# Designing a minibinder for a RelE/ParE family toxin

The target is a RelE/ParE family toxin from a type II toxin-antitoxin system of Bacteroidota. Its site combines helices and neighbouring strands, with a nonpolar patch bordered by charged side chains.

Target sequence: MSYNVIAVPKFKKELKKLAKKYPSLKAEFASLIRSLEIEPKQGKELGKNCYKIRLAIKSKGKGKSGGARVITNIAISNNIVYLLSIYDKADKENLTNKELIELLKAIK

Starting binder, 87 residues: NEEEEKRKEIIRQQIKVQELTLEFLQQEINDLKVEYARAEAAFEAAGGKDKAIKEEMKEIRADLKKYKRLFKDFQAYRAAKEAELAQ

Predicted starting complex, target first:
């Protein structure tokens, strides 16, 4: 049984911005989607059925490595993975509990 | 009924993610084609013997093959979800 992966509007906006900055994210995102459909519980558990996934990203041209973070929420009873937020690790260290609660408002 | 409409909306949202993924893969394929043409021109200008450029061309071809395969896979995944939606 596979999961349906759904992106909330905030995630889509953030993803498009980062994919312009880091072209390698386009292929990494495709791989992530397939893996989440099969294995939804990936990354560090944040509570509230939320997880933080690390993605490798490279700068355009020189191949400088970096990291993106993807925040997910898993609705187990409905077989849904919500993609809530994606950001450059350079721009944000850790999500606060308040930030996580704010992200969850996009669901429902 | 209300439950069936919720199920269909979830499938529609997943199709939208698959469409975004296809758009991304197409953009990456197009960018790699441009990079290959540029590398090919540089290889010719160097007399066709620059090993570093030849290796770059080989890596680009490998990535193109990989991303074209992934694109085909996602086309099939989207078609399967569209069929589910029609049920």
């Amino acid at each position: 049984m596979s999961y349906n992966v759904i992106a909330v509007p905030k995630f889509k906006k953030e993803l498009k911005k980062l994919a312009k900055k880091y072209p390698s994210l386009k292929a990494e995102f495709a791989s992530l989607i397939r893996s989440l459909e099969i294995e939804p519980k990936q990354g560090k558990e944040l509570g509230k059925n939320c997880y933080k996934i690390r993605l490798a990203i490279k700068s355009k041209g020189k191949g400088k490595s970096g990291g993106a973070r993807v925040i997910t929420n898993i609705a187990i009873s409905n077989n849904i993975v919500y993609l809530l937020s994606i950001y450059d690790k350079a721009d944000k260290e850790n999500l606060t509990n308040k930030e996580l609660i704010e992200l969850l408002k996009a669901i429902k | 009924n209300e439950e069936e409409e919720k199920r269909k909306e979830i499938i529609r949202q997943q199709i939208k993610v698959q469409e975004l993924t296809l758009e991304f893969l197409q953009q990456e394929i197009n960018d790699l084609k441009v990079e290959y043409a540029r590398a090919e021109a540089a290889f010719e200008a160097a007399g066709g013997k620059d090993k570093a450029i030849k290796e770059e061309m080989k890596e680009i071809r490998a990535d193109l093959k990989k991303y074209k395969r992934l694109f085909k896979d996602f086309q099939a995944y989207r078609a399967a979800k569209e069929a589910e939606l029609a049920q």

The binder's first helix lays Ile10, Val17, Thr21 and Phe24 across the patch, while its second helix meets target Ala27, Ala30, Ile33 and Arg34. All structures and outcomes here are computed, not measured.

## V17I

Is the V17I mutant expected to lose affinity for the target?

Prediction: Yes, affinity is lost.

Binder Val17 nestles among target Ile6, Ala7, Phe29 and Ile33. Isoleucine adds only one carbon, yet the contacts with target Ile6 and Ile33 disappear, suggesting a spot with little room to spare. The starting design stays.

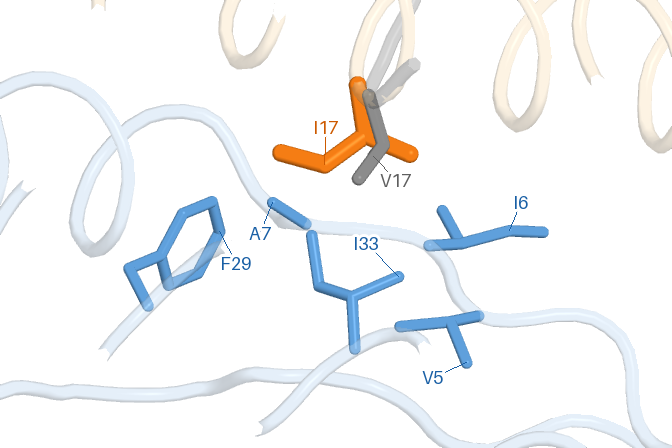
V17I near target Ile6, Ala7, Phe29 and Ile33, with the old side chain gray, the new one orange and target residues blue. Only one of the repeated predictions is pictured each time, with dashes for its possible hydrogen bonds; the description keeps to bonds found in a majority of the models.

## I10N/V17K/Y67S

Does the modelled I10N/V17K/Y67S mutant still hold onto the target as well as before?

Prediction: No, it holds on far less well.

Binder Ile10, Val17 and Tyr67 all touch nonpolar target residues, including Ile6 and Ala27. With polar or charged side chains in their place, the binder cannot be positioned reliably. Lost hydrophobic contact is a likely cause, though no single replacement can be blamed.

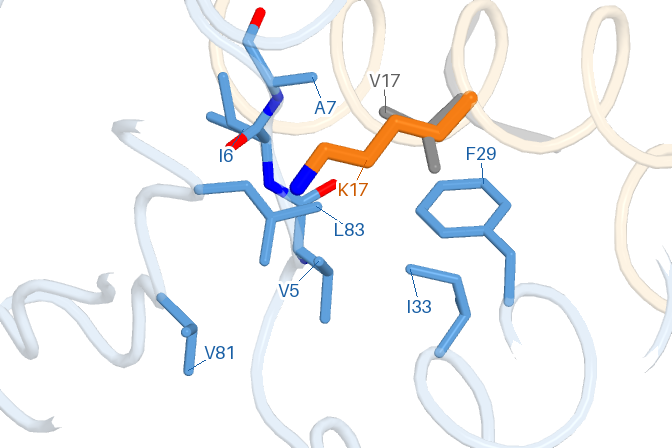
V17K, with the mutant laid onto the earlier pose, near target Ile6, Phe29 and Ile33.

## E28R

Would you expect E28R to hurt or help binding?

Prediction: It helps, and this becomes the best design so far.

On the first helix, binder Glu28 only grazes target Pro23 and Lys26. The longer arginine rests against target Pro23 and Ser24, and elsewhere binder Asp63 gains a salt bridge to target Lys58. Better reach at the edge of the site may explain the gain.

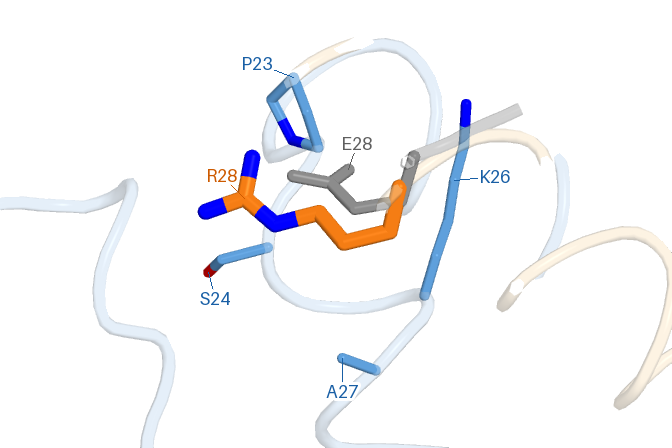
E28R beside target Pro23, Ser24 and Lys26.

## F24L

True or false: adding F24L is predicted to outperform the best design so far in binding?

Prediction: True, and F24L is carried forward with E28R.

Binder Phe24 touches target Leu15, Ala19, Lys26 and Phe29, of which leucine keeps Leu15 and Lys26. However, binder Leu20 now reaches target Lys12 and Lys16, and binder Thr21 meets target Phe29. The smaller side chain may let the first helix settle more snugly.

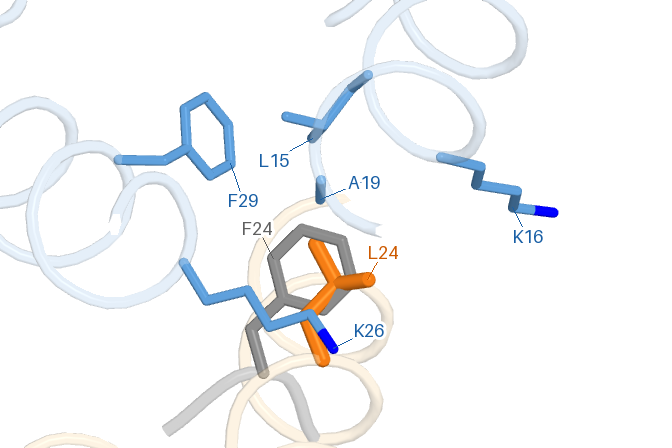
F24L among target Leu15, Ala19, Lys26 and Phe29.

## V17I on the E28R/F24L design

Does V17I cost predicted affinity in this new setting?

Prediction: Yes, a great deal is lost.

Binder Ile17 again gives up target Ile6 and Ile33, touching Ala7 and Phe29. Nearby, binder Gln14 trades hydrogen bonds with target Val5 and Glu37 for one with Asn4. The extra bulk probably shifts this stretch of helix, and valine stays.

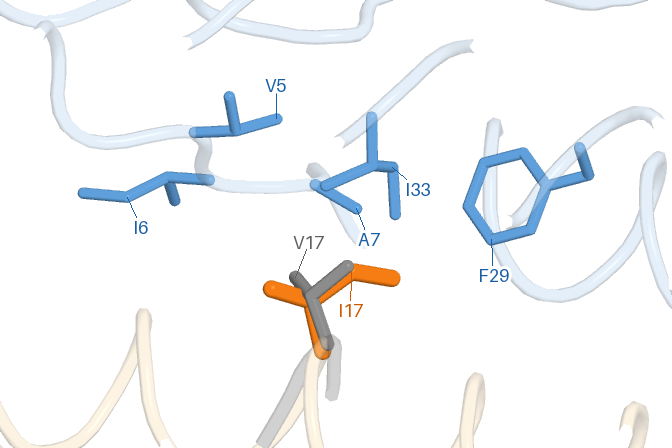
V17I among target Val5, Ile6, Ala7, Phe29 and Ile33.

## N1S/K66R/Y77R

Is the N1S/K66R/Y77R mutant expected to hold on as well as the best design so far?

Prediction: Yes, about as well, so it is not adopted.

Binder position 1 makes no lasting contact either way. On the second helix, Arg77 lies against target Arg34 as tyrosine does and adds a salt bridge to target Glu37, while binder Asp73 pairs with Arg34. But binder Arg77 and Arg66 sit near the positive target Arg34 and Lys58, respectively, so attraction and repulsion may cancel.

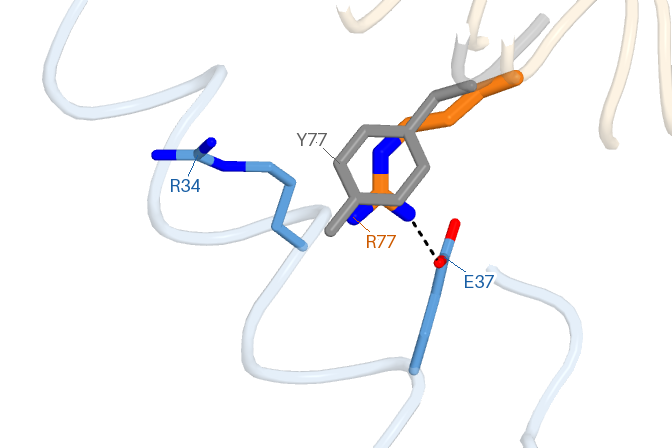
Y77R beside target Arg34 and Glu37.

## Y77R

Does Y77R alone hurt or help computed binding?

Prediction: It hurts.

Binder Arg77 again bridges to target Glu37 while lying beside the like charge of target Arg34. Binder Gln14 loses its hydrogen bonds to target Glu37 and the Val5 backbone. A new salt bridge apparently does not cover those costs by itself.

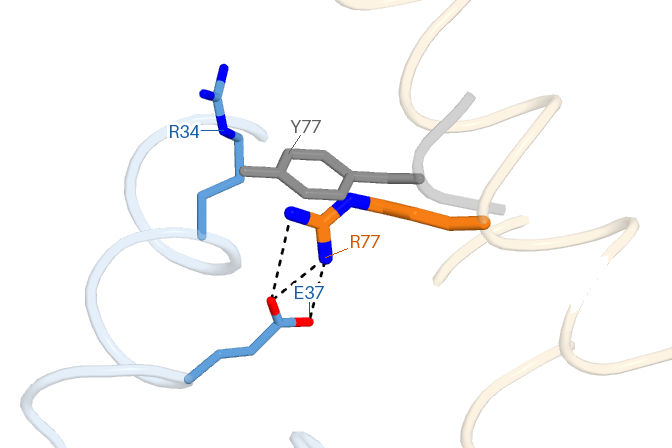
Y77R with target Arg34 and Glu37.

## L24I

True or false: the L24I mutant is expected to bind better than the best design so far?

Prediction: False, it underperforms.

Isoleucine keeps the contact with target Lys26 but loses Leu15, and binder Leu25 leaves target Ala30. Isoleucine matches leucine in size but branches closer to the backbone, so shape seems to matter here.

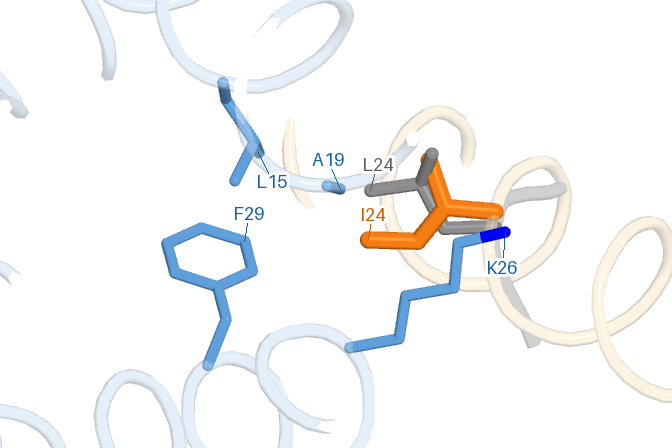
L24I near target Leu15 and Lys26.

## Q13G

Does the Q13G mutant lose modelled affinity?

Prediction: Yes, affinity drops.

Binder Gln13 leans on target Ile6, a strand residue that glycine hardly reaches. Farther along the first helix, Leu20 loses target Lys12 and Lys16. Glycine removes the side chain and tends to loosen helices, and either effect could contribute.

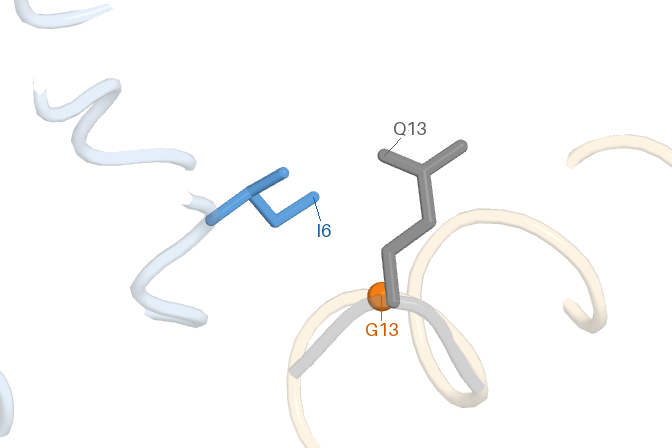
Q13G beside target Ile6.

## Y67K

With Y67K, is the binder predicted to keep its grip?

Prediction: No, it holds on far less well.

Both side chains touch target Ala27 from the second helix, but in the mutant binder Leu70 loses that alanine. These modest shifts do not fully explain so large a drop. Possibly an aromatic ring covers this surface better than a flexible, positive side chain near target Lys26.

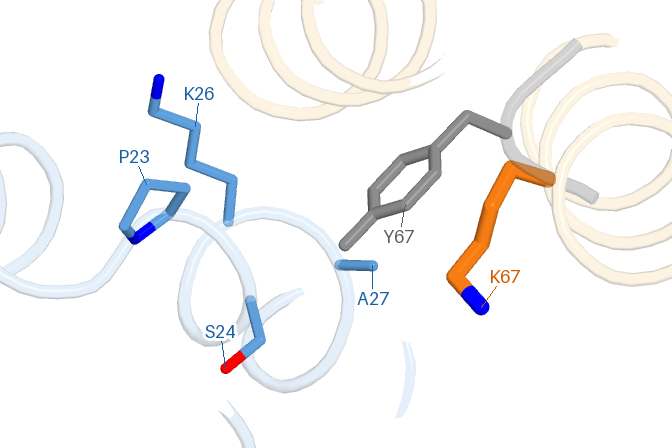
Y67K near target Pro23, Lys26 and Ala27.

## R28K/L70V/F74Y

Is R28K/L70V/F74Y expected to hurt or help binding?

Prediction: It hurts badly.

Binder Lys28 only brushes target Pro23, where arginine makes firm contact. The shorter Val70 loses target Ala27 and Ala30. Binder Tyr74 gains a hydrogen bond to the backbone of target Ala30 but leaves Ile33. Each replacement thins the packing, and their shares of the loss cannot be separated.

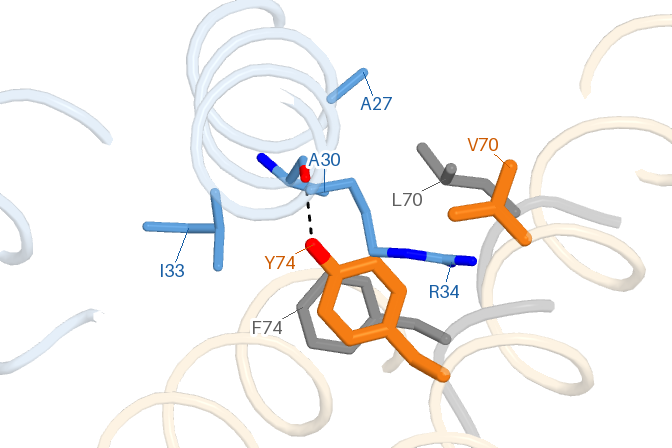
F74Y and L70V near target Ala27, Ala30, Ile33 and Arg34.

## E5A/Q14R/D31A

True or false: E5A/Q14R/D31A beats the best design so far in computed binding?

Prediction: False, it falls short.

Binder positions 5 and 31 have no stable target contact before or after. Arg14 forms hydrogen bonds to target Ser2 and Asn4 and a salt bridge to Glu37, but lacks glutamine's bond to the target Val5 backbone. Binder Leu20 also loses target Lys12 and Lys16. The new polar contacts may not repay these losses, though the alanines could matter too.

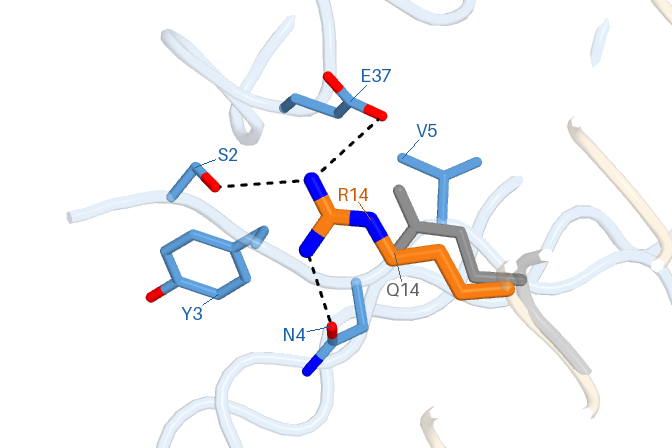
Q14R near target Ser2, Asn4, Val5 and Glu37.

## L24K/F74Y/K81P

Would you expect the L24K/F74Y/K81P mutant to lose affinity?

Prediction: Yes, and the loss is large.

Beforehand, binder Leu24 touches target Leu15, binder Phe74 covers target Ala30 and Ile33, and binder Lys81 hydrogen-bonds to target Asn4. Afterwards, no dependable arrangement of the complex emerges. A charge in the nonpolar patch, an added hydroxyl and a helix-breaking proline are all plausible contributors.

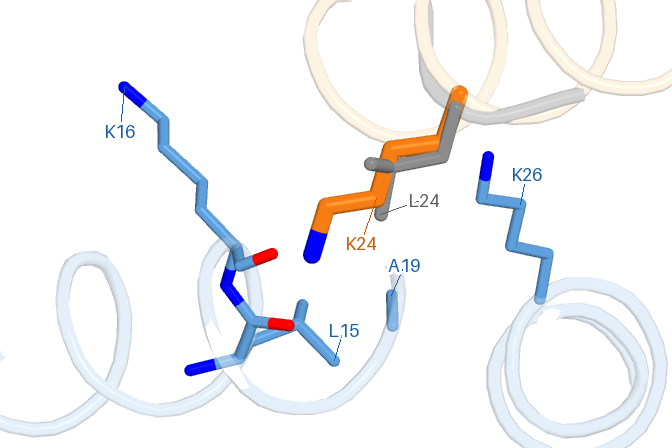
L24K, with the mutant laid onto the earlier pose, near target Leu15, Lys16 and Lys26.

## Q18Y/K66R/Y77R

Does the modelled Q18Y/K66R/Y77R mutant hold onto the target as well as the best design so far?

Prediction: Yes, and even better, so all three replacements are carried forward.

Binder Gln18 scarcely reaches target Glu37, whereas tyrosine lies against it and forms a hydrogen bond, as binder Gln14 lets go of it. Binder Arg66, Asp73 and Arg77 make salt bridges with target Glu28, Arg34 and Glu37, respectively. Since the same arginines only tie when combined with N1S, Tyr18 probably makes the difference, although it is not tested alone.

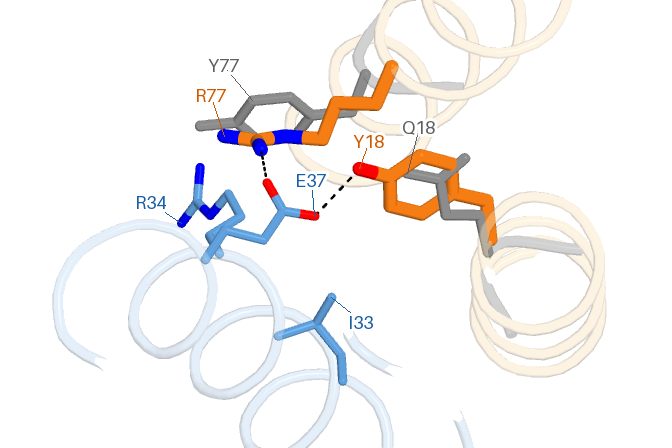
Y77R and Q18Y near target Ile33, Arg34 and Glu37.

## L20I

Does L20I hurt or help the predicted binding of this new design?

Prediction: Neither, and leucine stays.

Binder Leu20 touches target Lys12, Leu15 and Lys16, while isoleucine keeps only Lys12. This first-helix position seems to tolerate a different nonpolar shape, so a lost contact need not bring a penalty.

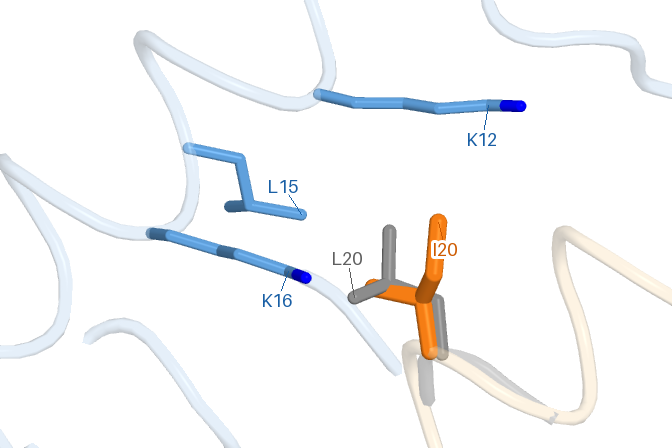
L20I beside target Lys12, Leu15 and Lys16.

## L24D

True or false: L24D is expected to outperform the best design so far in binding?

Prediction: False, it underperforms by a wide margin.

Binder Leu24 sits against target Leu15 and Lys26. The mutant adopts a different pose, in which Asp24 hydrogen-bonds to target Ser31 and pairs with target Arg34. Burying a short, charged side chain is costly, which probably disfavors the original arrangement.

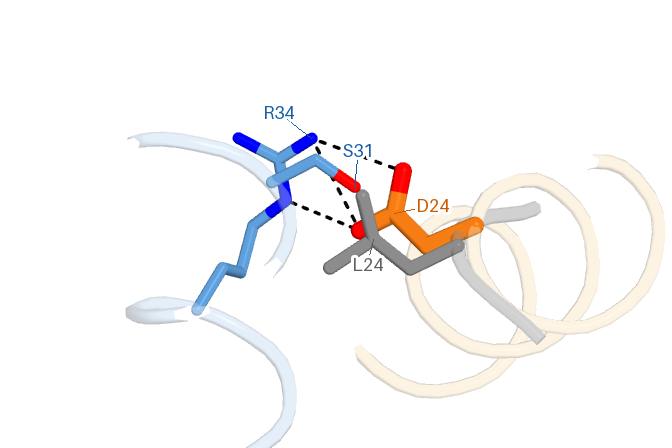
L24D, with the old binder laid onto the new pose, near target Ser31 and Arg34.

## The resulting design: Q18Y/F24L/E28R/K66R/Y77R

The best design overall has a confidently modelled interface and is predicted to bind far better than the start.

Final sequence: NEEEEKRKEIIRQQIKVYELTLELLQQRINDLKVEYARAEAAFEAAGGKDKAIKEEMKEIRADLKRYKRLFKDFQARRAAKEAELAQ

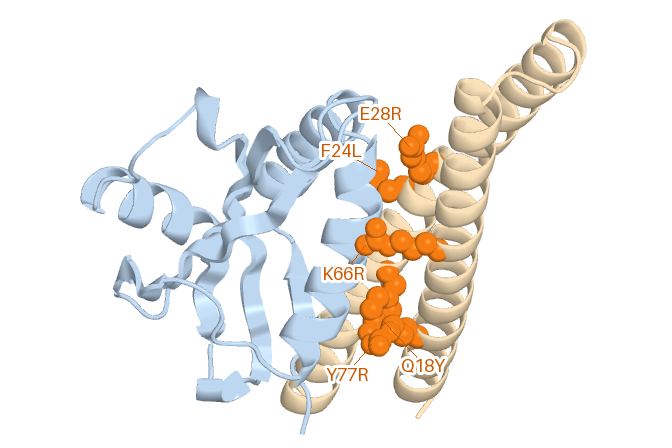
The whole final complex, with the target pale blue, the binder pale orange and side chains that differ from the start as orange spheres.

## What this target wants from a binder

The predictions favor a closely fitted nonpolar centre. On the binder's first helix, that means valine at 17 against target Ile6 and Ile33, and leucine at 24 against target Leu15, while position 20 accepts leucine or isoleucine. On the second helix, they favor tyrosine at 67 over target Ala27. Binder Ile10, Leu70 and Phe74 complete the patch, though their replacements appear only in combinations.

Around that centre, the predictions favor keeping binder Gln13 and probably Gln14 along the target strand, and placing arginine at 28 beside target Pro23. Binder Tyr18, Arg66 and Arg77 are favored as a group that engages target Glu28 and Glu37.

They argue against extra bulk at binder position 17, against phenylalanine, isoleucine or a charge at 24, and against glycine at 13, lysine at 67 or arginine at 77 on its own. New polar contacts appear most useful when the central packing survives.